The target is a CBS domain-containing protein.

Target sequence: MEHTPHTVSDVMTQTVVAVGQEAPFKEIVATMEEWQVSALPVLVGEGRVIGVVSEADLLPKEEFRESEPSRMAQLGRLDDVRKAGALTAKELMSTPALTVHADDTLAQAARTMAYKSVKRLPVVDGEGMLQGVVSRSDLLKVFLRSDQDLAAEVRTEVVGPLFGDFARDLEVRVAEGVVSLHGTVRDTALLPVVARLVRAVEGVVDVAFEVTGSRAGPAGTADAGAAPAGAAPRSSPAAAFLGHGHERSAGQG

Starting binder sequence: EFEVTEEKVEVNGQIFYTLRARFRRRDSDSDDGDSGYFIVVSTNLEEAEKILERLEKRYERRARRR

This is the structural model for those sequences.
């Protein structure tokens, strides 16, 4: 694996509360409330995930009117609650289980969460054995990487490969996830590529250039000159990692 | 009453502790591996033990309300 994005294993929670097939409805609800989770994996055997019980699985499904319920509707709701109270995890769970693998990328996990409208996913191995759980908040932890770690990755994975021996003419600095490149470049045509590659590094909030061009090669009539137009990207890498369900501008961050 | 078991499994050099709280009365011969009420999987045994104890205490309170 050359340059891989962070994976689910890098951010997942490795302490997971789950239930067995015979767990009754009331204990499932109480467990979700106590641990502040919206879903619980259902396990069999030595820890194989066979399903997931979510809050959606626990609610009687009646996309009902907002009118006051009739007496017959109230009696029906009581019967539904009674039936659910007698059920166990195996009868309530969604199957097949929606899971991810520890070596999946954070983007893959985020896409699954957004498209399936879930906030948490069990993490399993190739045999379906539970290894952890990943949540949307876990995915955001990638932006808490130290600035030093980010700078090192940008140097080794972007600047070094693109500039070779001339990488020494560029200094990489990172502050609060914003990568700044300072120095001199021989080929300003590479700056858009550099910006794209730096933004793809997980945890990078933005990229800025404080560089000058040193070579006026033939293709170097780069109108771009030495000061790439504060081409600081408008979108953040976090939006890309959080999937398609949310394109709110950086106004959240 | 619950019977508690502890297993440890190594996955890719990491040890996982699985704590299960199961019904004591359960037949076991063809245990289909599905009898536990509460299962805690963790790489931290002390954390898992505390979690399981809390779950067991809550279950006992709710069982008495019946």
């Amino acid at each position: 694996m050359e340059h891989t994005p962070h994976t689910v294993s890098d951010v997942m929670t490795q302490t997971v509360v789950a239930v067995g097939q015979e767990a009754p409805f009331k204990e499932i609800v109480a467990t979700m409330e106590e641990w502040q989770v919206s879903a619980l994996p259902v396990l069999v055997g030595e820890g194989r995930v066979i399903g997931v019980v979510s809050e959606a699985d626990l609610l009687p499904k009646e996309e009902f009117r907002e009118s006051e319920p009739s007496r017959m509707a109230q009696l029906g709701r009581l019967d539904d609650v009674r039936k659910a109270g007698a059920l166990t995890a195996k009868e309530l769970m969604s199957t097949p289980a929606l899971t991810v693998h520890a070596d999946d990328t954070l983007a893959q996990a985020a896409r699954t969460m957004a498209y399936k409208s879930v906030k948490r996913l069990p993490v399993v191995d190739g045999e379906g054995m539970l290894q952890g759980v990943v949540s949307r908040s876990d995915l955001l932890k990638v932006f808490l990487r130290s600035d030093q770690d980010l700078a090192a990755e940008v140097r080794t994975e972007v600047v070094g490969p693109l500039f070779g021996d001339f990488a020494r003419d560029l200094e990489v600095r990172v502050a609060e996830g914003v990568v700044s490149l300072h120095g001199t470049v021989r080929d300003t045509a590479l700056l858009p590529v550099v910006a794209r590659l730096v933004r793809a590094v997980e945890g990078v909030v933005d990229v800025a250039f404080e560089v000058t061009g040193s070579r006026a090669g033939p293709a170097g009539t780069a109108d771009a000159g030495a000061a790439p137009a504060g081409a600081a990207p408008r979108s953040s890498p976090a939006a890309a990692f959080l999937g398609h369900g949310h394109e709110r501008s950086a106004g959240q961050g | 009453e619950f019977e508690v078991t502890e297993e440890k499994v190594e996955v890719n050099g990491q040890i996982f502790y699985t704590l299960r709280a199961r019904f004591r009365r359960r037949d076991s011969d063809s245990d289909d591996g599905d009898s536990g009420y509460f299962i805690v999987v963790s790489t931290n045994l002390e954390e898992a033990e505390k979690i399981l104890e809390r779950l067991e205490k809550r279950y006992e309170r709710r069982a008495r309300r019946r």

All structures and outcomes below are computed by a prediction model rather than measured, and real binding may differ.

## Mutant 1: Phe38Trp + Arg54Pro

Phe38Trp + Arg54Pro is predicted to impair binding severely. In the starting design, the current lead, Phe38 on the third strand lies against target Glu27, while Arg54 in the helix forms a salt bridge with target Glu34 and rests on Trp35. The mutant cannot be placed reliably on the target. Tryptophan may crowd the interface and proline may distort the helix, but their effects cannot be separated.

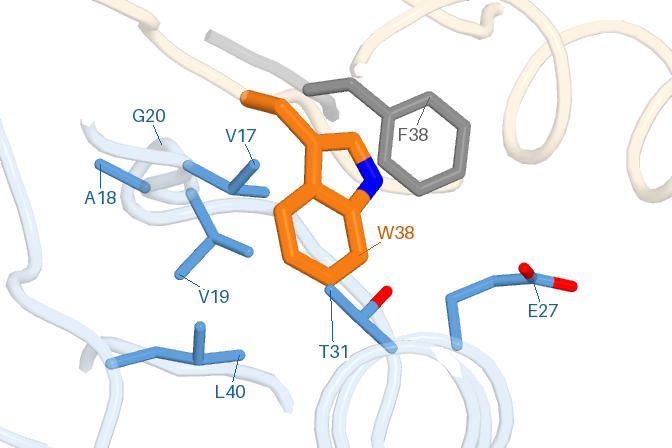
Phe38Trp laid onto the earlier pose near target Val17, Glu27 and Thr31, with the old side chain gray, the new one orange and target residues blue. Dashes in these pictures mark polar contacts in a single prediction; the discussion ignores those that don't recur across predictions.

## Mutant 2: Asp32Tyr + Glu47Asp

The predicted effect of Asp32Tyr + Glu47Asp is strongly negative. Binder Asp32 sits in a loop without lasting target contact, whereas Glu47 in the helix hydrogen-bonds to target Thr15. Aspartate has a shorter reach, but the model finds no dependable binding arrangement, leaving the cause unresolved. The starting design is retained.

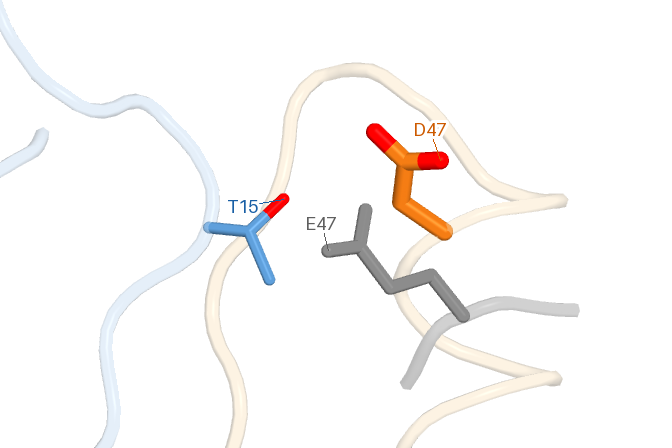
Glu47Asp beside target Thr15.

## Mutant 3: Gly33Phe + Tyr59Asn

With Gly33Phe + Tyr59Asn, the binder is much less likely to bind, by the model. Its loop residue Gly33 originally makes a backbone hydrogen bond with target Gly45, and Tyr59 in its helix leans on target Glu27. Either contact could be disturbed, but the mutant's position is too uncertain to tell. Neither replacement is kept.

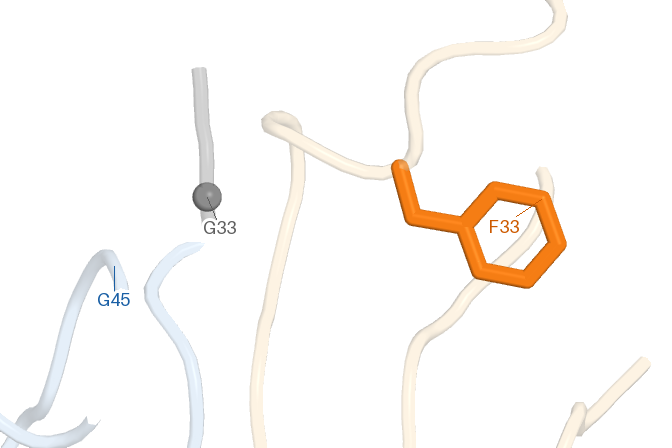
Gly33Phe laid onto the earlier pose near target Gly45.

## Mutant 4: Val9Tyr + Ser35Glu

Val9Tyr + Ser35Glu is predicted to improve binding greatly and becomes the current lead. Val9, on the binder's first strand, had no stable target contact. Tyrosine reaches across to target Glu46, Gly47, Met129 and Leu130 and hydrogen-bonds to the Leu130 backbone. Nearby, binder Val11 now meets target Asp125 and Gln131, and the Gln14 residues of the two chains form a hydrogen bond.

Position 35, on the binder's third strand, makes no sustained contact before or after. Tyr9 is therefore the likelier source of the gain, its ring covering partly nonpolar surface while offering a hydroxyl, although it is not tested alone.

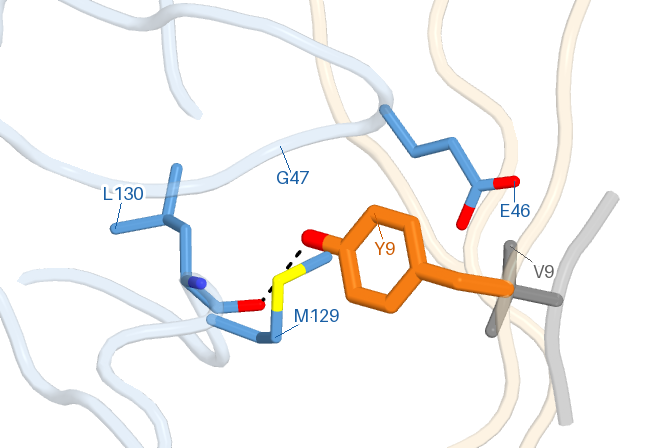
Val9Tyr among target Glu46, Gly47, Met129 and Leu130.

## Mutant 5: Asp32Pro + Phe38Leu

Asp32Pro + Phe38Leu is predicted to be neutral, so the current lead stands. Proline in the binder's loop only grazes target Glu22. Leu38 lies against target Thr31, whereas phenylalanine met Glu27, and binder Arg62 loses its salt bridge to Glu27. A smaller hydrophobic side chain appears adequate at position 38.

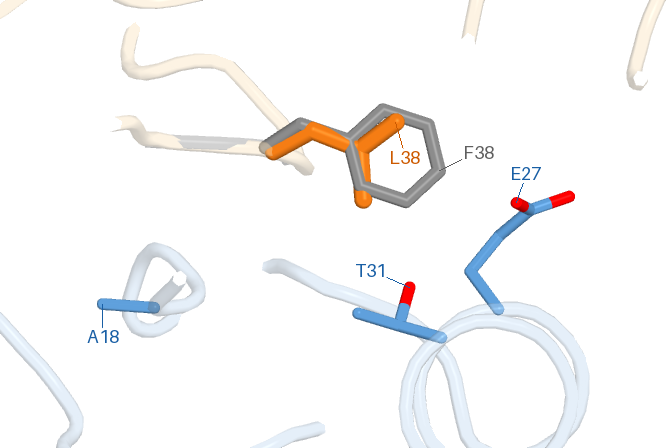
Phe38Leu near target Ala18, Glu27 and Thr31.

## Mutant 6: Gly33Tyr + Glu35Trp

The model expects little change from Gly33Tyr + Glu35Trp, and the pair is not adopted. In the current lead neither binder position holds a lasting target contact, and the aromatic replacements gain none. Added bulk seems to achieve nothing where it does not reach the target.

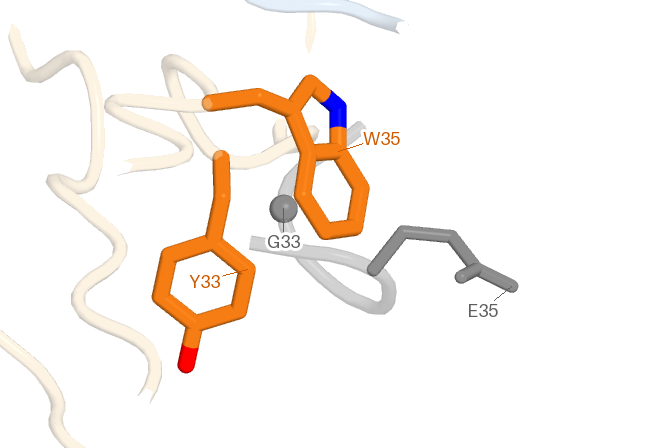
Gly33Tyr + Glu35Trp, with the old binder laid onto the new pose and no target residue close enough to draw.

## Mutant 7: Tyr9Lys + Val41Gln

Tyr9Lys + Val41Gln is predicted to be highly deleterious and is discarded. Lys9 forms a salt bridge with target Glu46 but gives up the tyrosine's broad contact and hydrogen bond, and binder Thr18 also loses hold of Glu46. On the third strand, Gln41 preserves the backbone pairing with target Val16 and adds a hydrogen bond to the Leu130 backbone. The new polar interactions apparently cannot replace nonpolar cover around Leu130, though either replacement could be responsible.

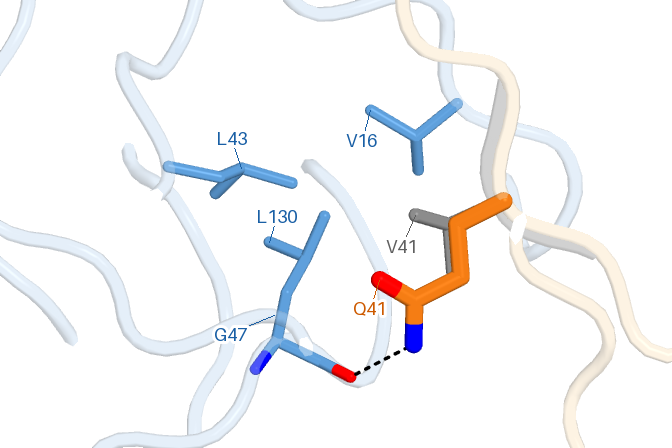
Val41Gln near target Val16, Leu43, Gly47 and Leu130.

## Mutant 8: Ile51Pro + Arg62Asp

Predicted binding is essentially unchanged by Ile51Pro + Arg62Asp, both in the binder's helix. Pro51 touches target Trp35 as isoleucine did, while Asp62 forfeits the salt bridge to target Glu27. Binder Glu47 releases target Thr15, but binder Phe38 shifts from Glu27 to Val17 and Trp35, and Arg54 gains a hydrogen bond to the target's Glu34 backbone. These gains may offset the losses. The current lead remains.

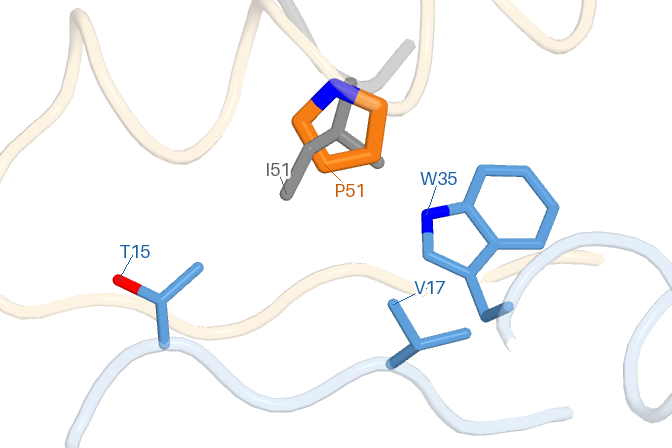
Ile51Pro near target Thr15, Val17 and Trp35.

## Mutant 9: Phe16Tyr + Arg25Glu

Phe16Tyr + Arg25Glu has a neutral predicted effect and is not carried forward. On the binder's second strand, Tyr16 keeps the contact with target Gln131 and adds hydrogen bonds to its backbone and to target Gln14. However, binder Gln14 loses its own bond to that glutamine, and binder Leu55 leaves target Trp35, suggesting an even exchange. The binder's loop position 25 stays out of contact with either charge.

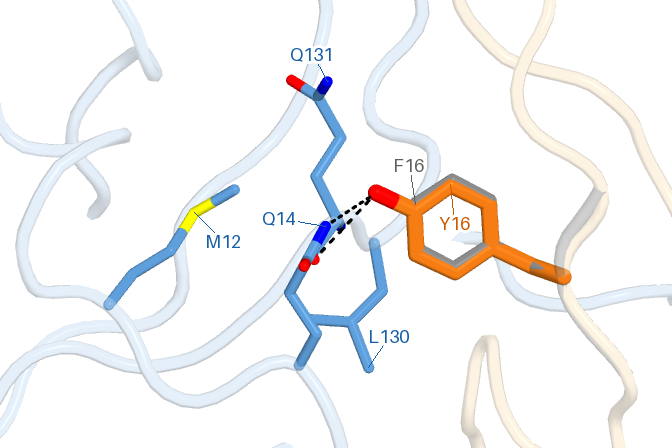
Phe16Tyr near target Met12, Gln14, Leu130 and Gln131.

## Mutant 10: Tyr37Asp + Leu55Phe

Tyr37Asp + Leu55Phe is predicted to be beneficial and becomes the current lead. On the third strand, Asp37 retains the backbone pairing with target Gly20 and contact with Glu22 and Ala23. It gives up Pro24 but settles against Gly20 and hydrogen-bonds to the Glu22 backbone, a role that suits a short polar side chain.

In the helix, Phe55 contacts target Glu27, whereas leucine met Trp35. Binder Phe38 moves from Glu27 to target Val17, and binder Arg20 loses a hydrogen bond to the target's Gly45 backbone. A closer fit of both strand and helix may explain the gain, which cannot be assigned to one replacement.

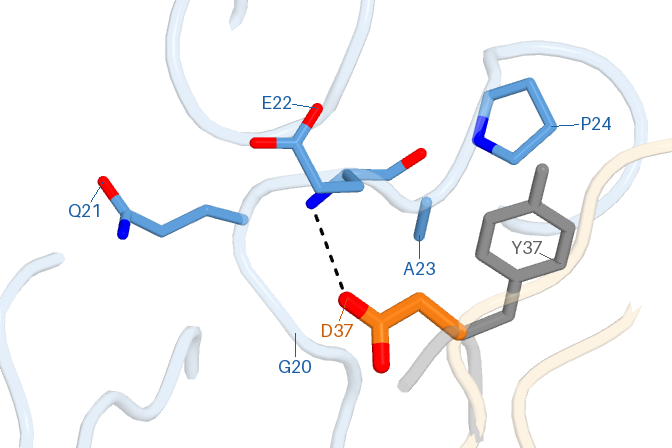
Tyr37Asp along the target loop from Gly20 to Pro24.

## Mutant 11: Phe16Tyr + Tyr59Gln

With Phe16Tyr + Tyr59Gln, the binder is about as likely to bind as the current lead, by the model, and neither replacement is kept. Tyr16 again bonds to target Gln14 and Gln131 as binder Gln14 loses its bond. Gln59 hydrogen-bonds to target Glu27, which the tyrosine no longer reached, but binder Asp37 loses its bond to the Glu22 backbone. Hydrogen bonds again seem to be traded without net benefit.

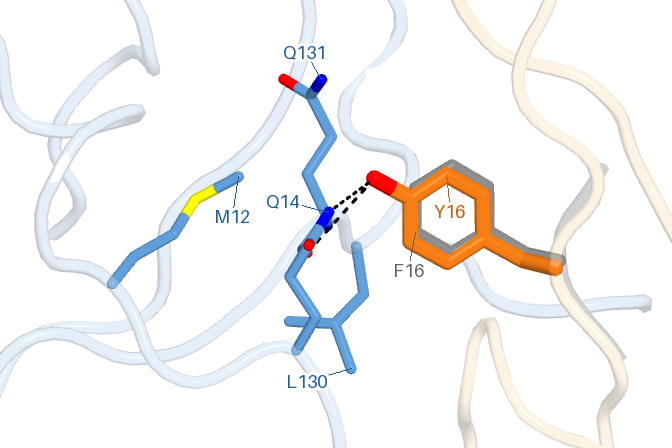
Phe16Tyr beside target Gln14 and Gln131.

## Mutant 12: Thr43Pro + Arg54Phe

No appreciable effect is predicted for Thr43Pro + Arg54Phe, and the current lead is unchanged. Proline takes over the threonine's contact with target Gln14 in the loop after the third strand. Phe54 stays on target Trp35 but loses the salt bridge to Glu34, suggesting that an aromatic ring can substitute for the charge here.

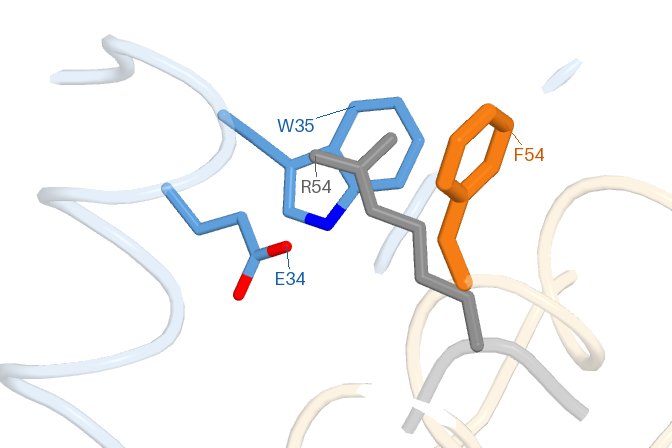
Arg54Phe beside target Glu34 and Trp35.

## Mutant 13: Glu47Asp + Arg66Gln

Glu47Asp + Arg66Gln is predicted to leave binding much as it is, and is set aside. The shorter Asp47 loses the hydrogen bond to target Thr15 and scarcely reaches it, while the binder's terminal residue 66 remains out of contact. That bond thus looks dispensable. This casts suspicion on Asp32Tyr in mutant 2, although the background differs.

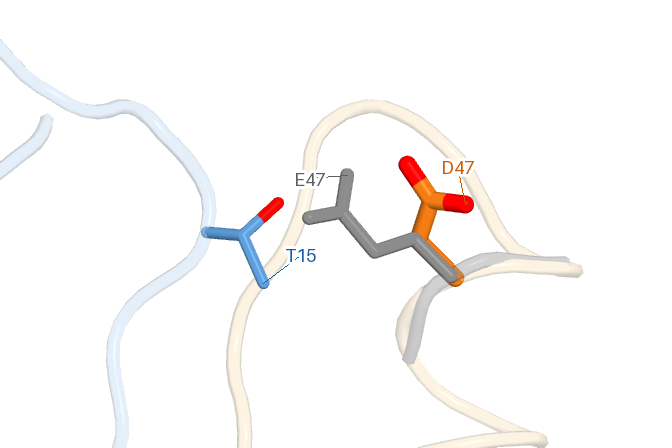
Glu47Asp next to target Thr15.

## Mutant 14: Val41Glu + Arg54Lys

A large negative effect is predicted for Val41Glu + Arg54Lys, so the current lead is retained. Glu41 still pairs with the backbone of target Val16 but brings a charge against Leu130, and binder Tyr9 loses contact with target Gly47 and Leu130. Lys54 stays against target Glu34 and Trp35 without the salt bridge. Since mutant 12 tolerates losing that bridge, Glu41 is the likelier cause. Together with mutant 7, this suggests that position 41 needs a nonpolar side chain.

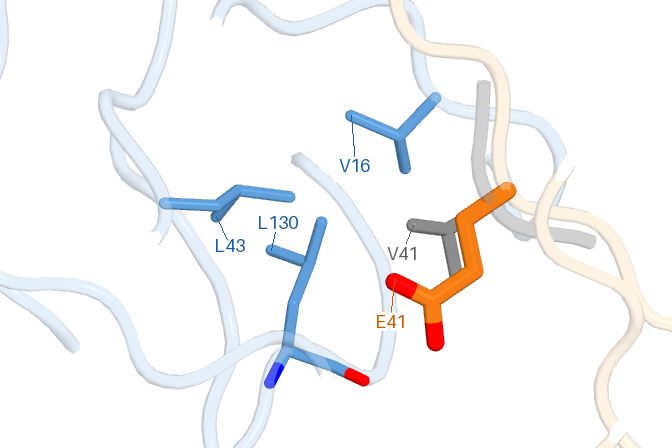
Val41Glu near target Val16, Leu43 and Leu130.

## Mutant 15: Glu7Asn + Glu35Gln

The predicted effect of Glu7Asn + Glu35Gln is negligible, and the pair is dropped. Asn7, on the first strand, keeps contact with target Glu46 while removing a nearby like charge. Gln35 rests on target Pro24, as glutamate does in the current lead. Neither charge appears to matter much.

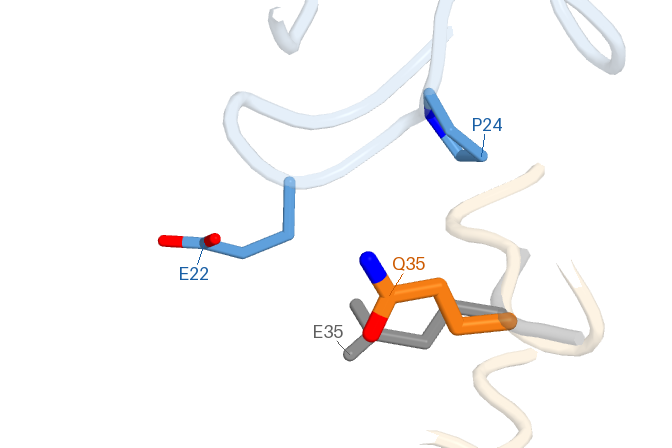
Glu35Gln near target Glu22 and Pro24.

## Mutant 16: Glu7Leu + Glu47His

Glu7Leu + Glu47His is predicted to be neutral and does not displace the current lead. Leu7 lies against target Glu46 without the glutamate's repulsion, and His47 preserves the hydrogen bond to target Thr15. Binder Phe55 loses contact with target Glu27. Both replaced positions seem to accept varied chemistry.

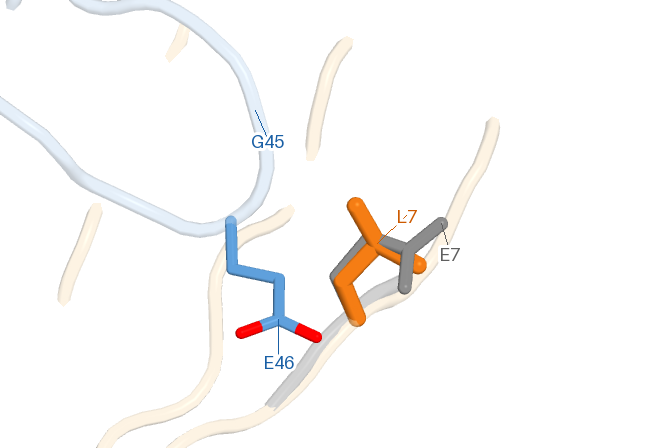
Glu7Leu beside target Gly45 and Glu46.

## Mutant 17: Arg54Trp + Arg58Lys

Arg54Trp + Arg58Lys neither improves nor impairs predicted binding noticeably, and is not retained. In the binder's helix, Trp54 covers target Glu34 and Trp35 but cannot form a salt bridge. Lys58 bridges to Glu34 alone, whereas arginine also reached Glu27. The aromatic contact and a new hydrogen bond from the binder's Asp37 backbone to Glu27 may compensate.

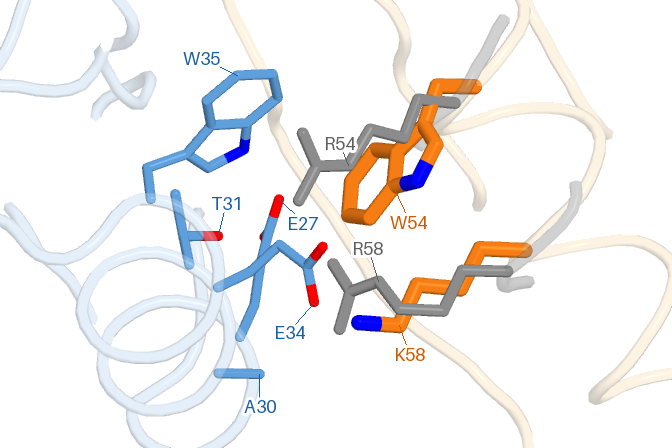
Arg54Trp + Arg58Lys facing target Glu27, Ala30, Thr31, Glu34 and Trp35.

## Mutant 18: Val11Ser + Phe23Tyr

For Val11Ser + Phe23Tyr, the model predicts no real change, and the current lead stays. On the first strand, Ser11 exchanges the valine's packing against target Asp125 and Gln131 for hydrogen bonds to them. On the second, Tyr23 bonds to target Glu27, which phenylalanine only brushed. Binder Tyr9 loses contact with target Leu130, perhaps cancelling these polar gains.

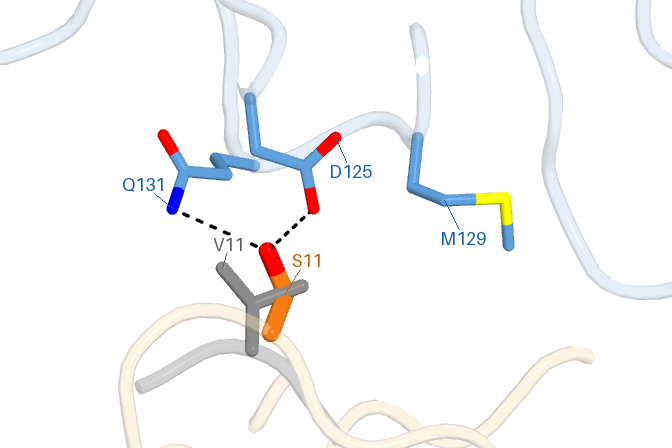
Val11Ser near target Asp125, Met129 and Gln131.

## What the predictions favor

The best design is mutant 10, which carries Val9Tyr + Ser35Glu + Tyr37Asp + Leu55Phe. It has a confidently modelled interface and is predicted to bind far better than the starting design.

Final binder sequence: EFEVTEEKYEVNGQIFYTLRARFRRRDSDSDDGDEGDFIVVSTNLEEAEKILERFEKRYERRARRR

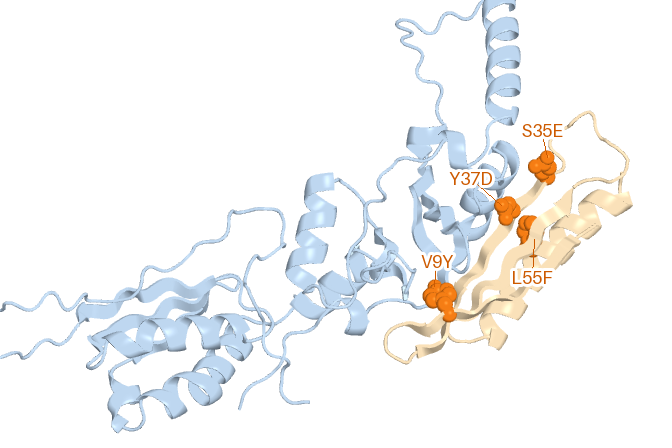
The final complex, with the target pale blue, the binder pale orange and side chains that differ from the start as orange spheres.

The predictions favor a binder strand whose positions 37, 39 and 41 pair with the backbone of target Gly20, Ala18 and Val16. Around this strand they favor tyrosine at 9 and valine at 41 against target Leu130, with the hydrophobic Ile39, never varied, against Val19 and Leu43. Aspartate at 37 and phenylalanine at 55 are favored as a pair.

Along the target helix, arginine or an aromatic residue at binder position 54 suits Trp35, and a positive charge at 58 complements Glu27 and Glu34. Binder positions 7, 35 and 47 are permissive, and extra peripheral hydrogen bonds bring no clear predicted gain. The changes to avoid, each seen only alongside another replacement, are polar or charged side chains at 41, loss of the ring at 9, and possibly tryptophan at 38, proline at 54 or tyrosine at 32.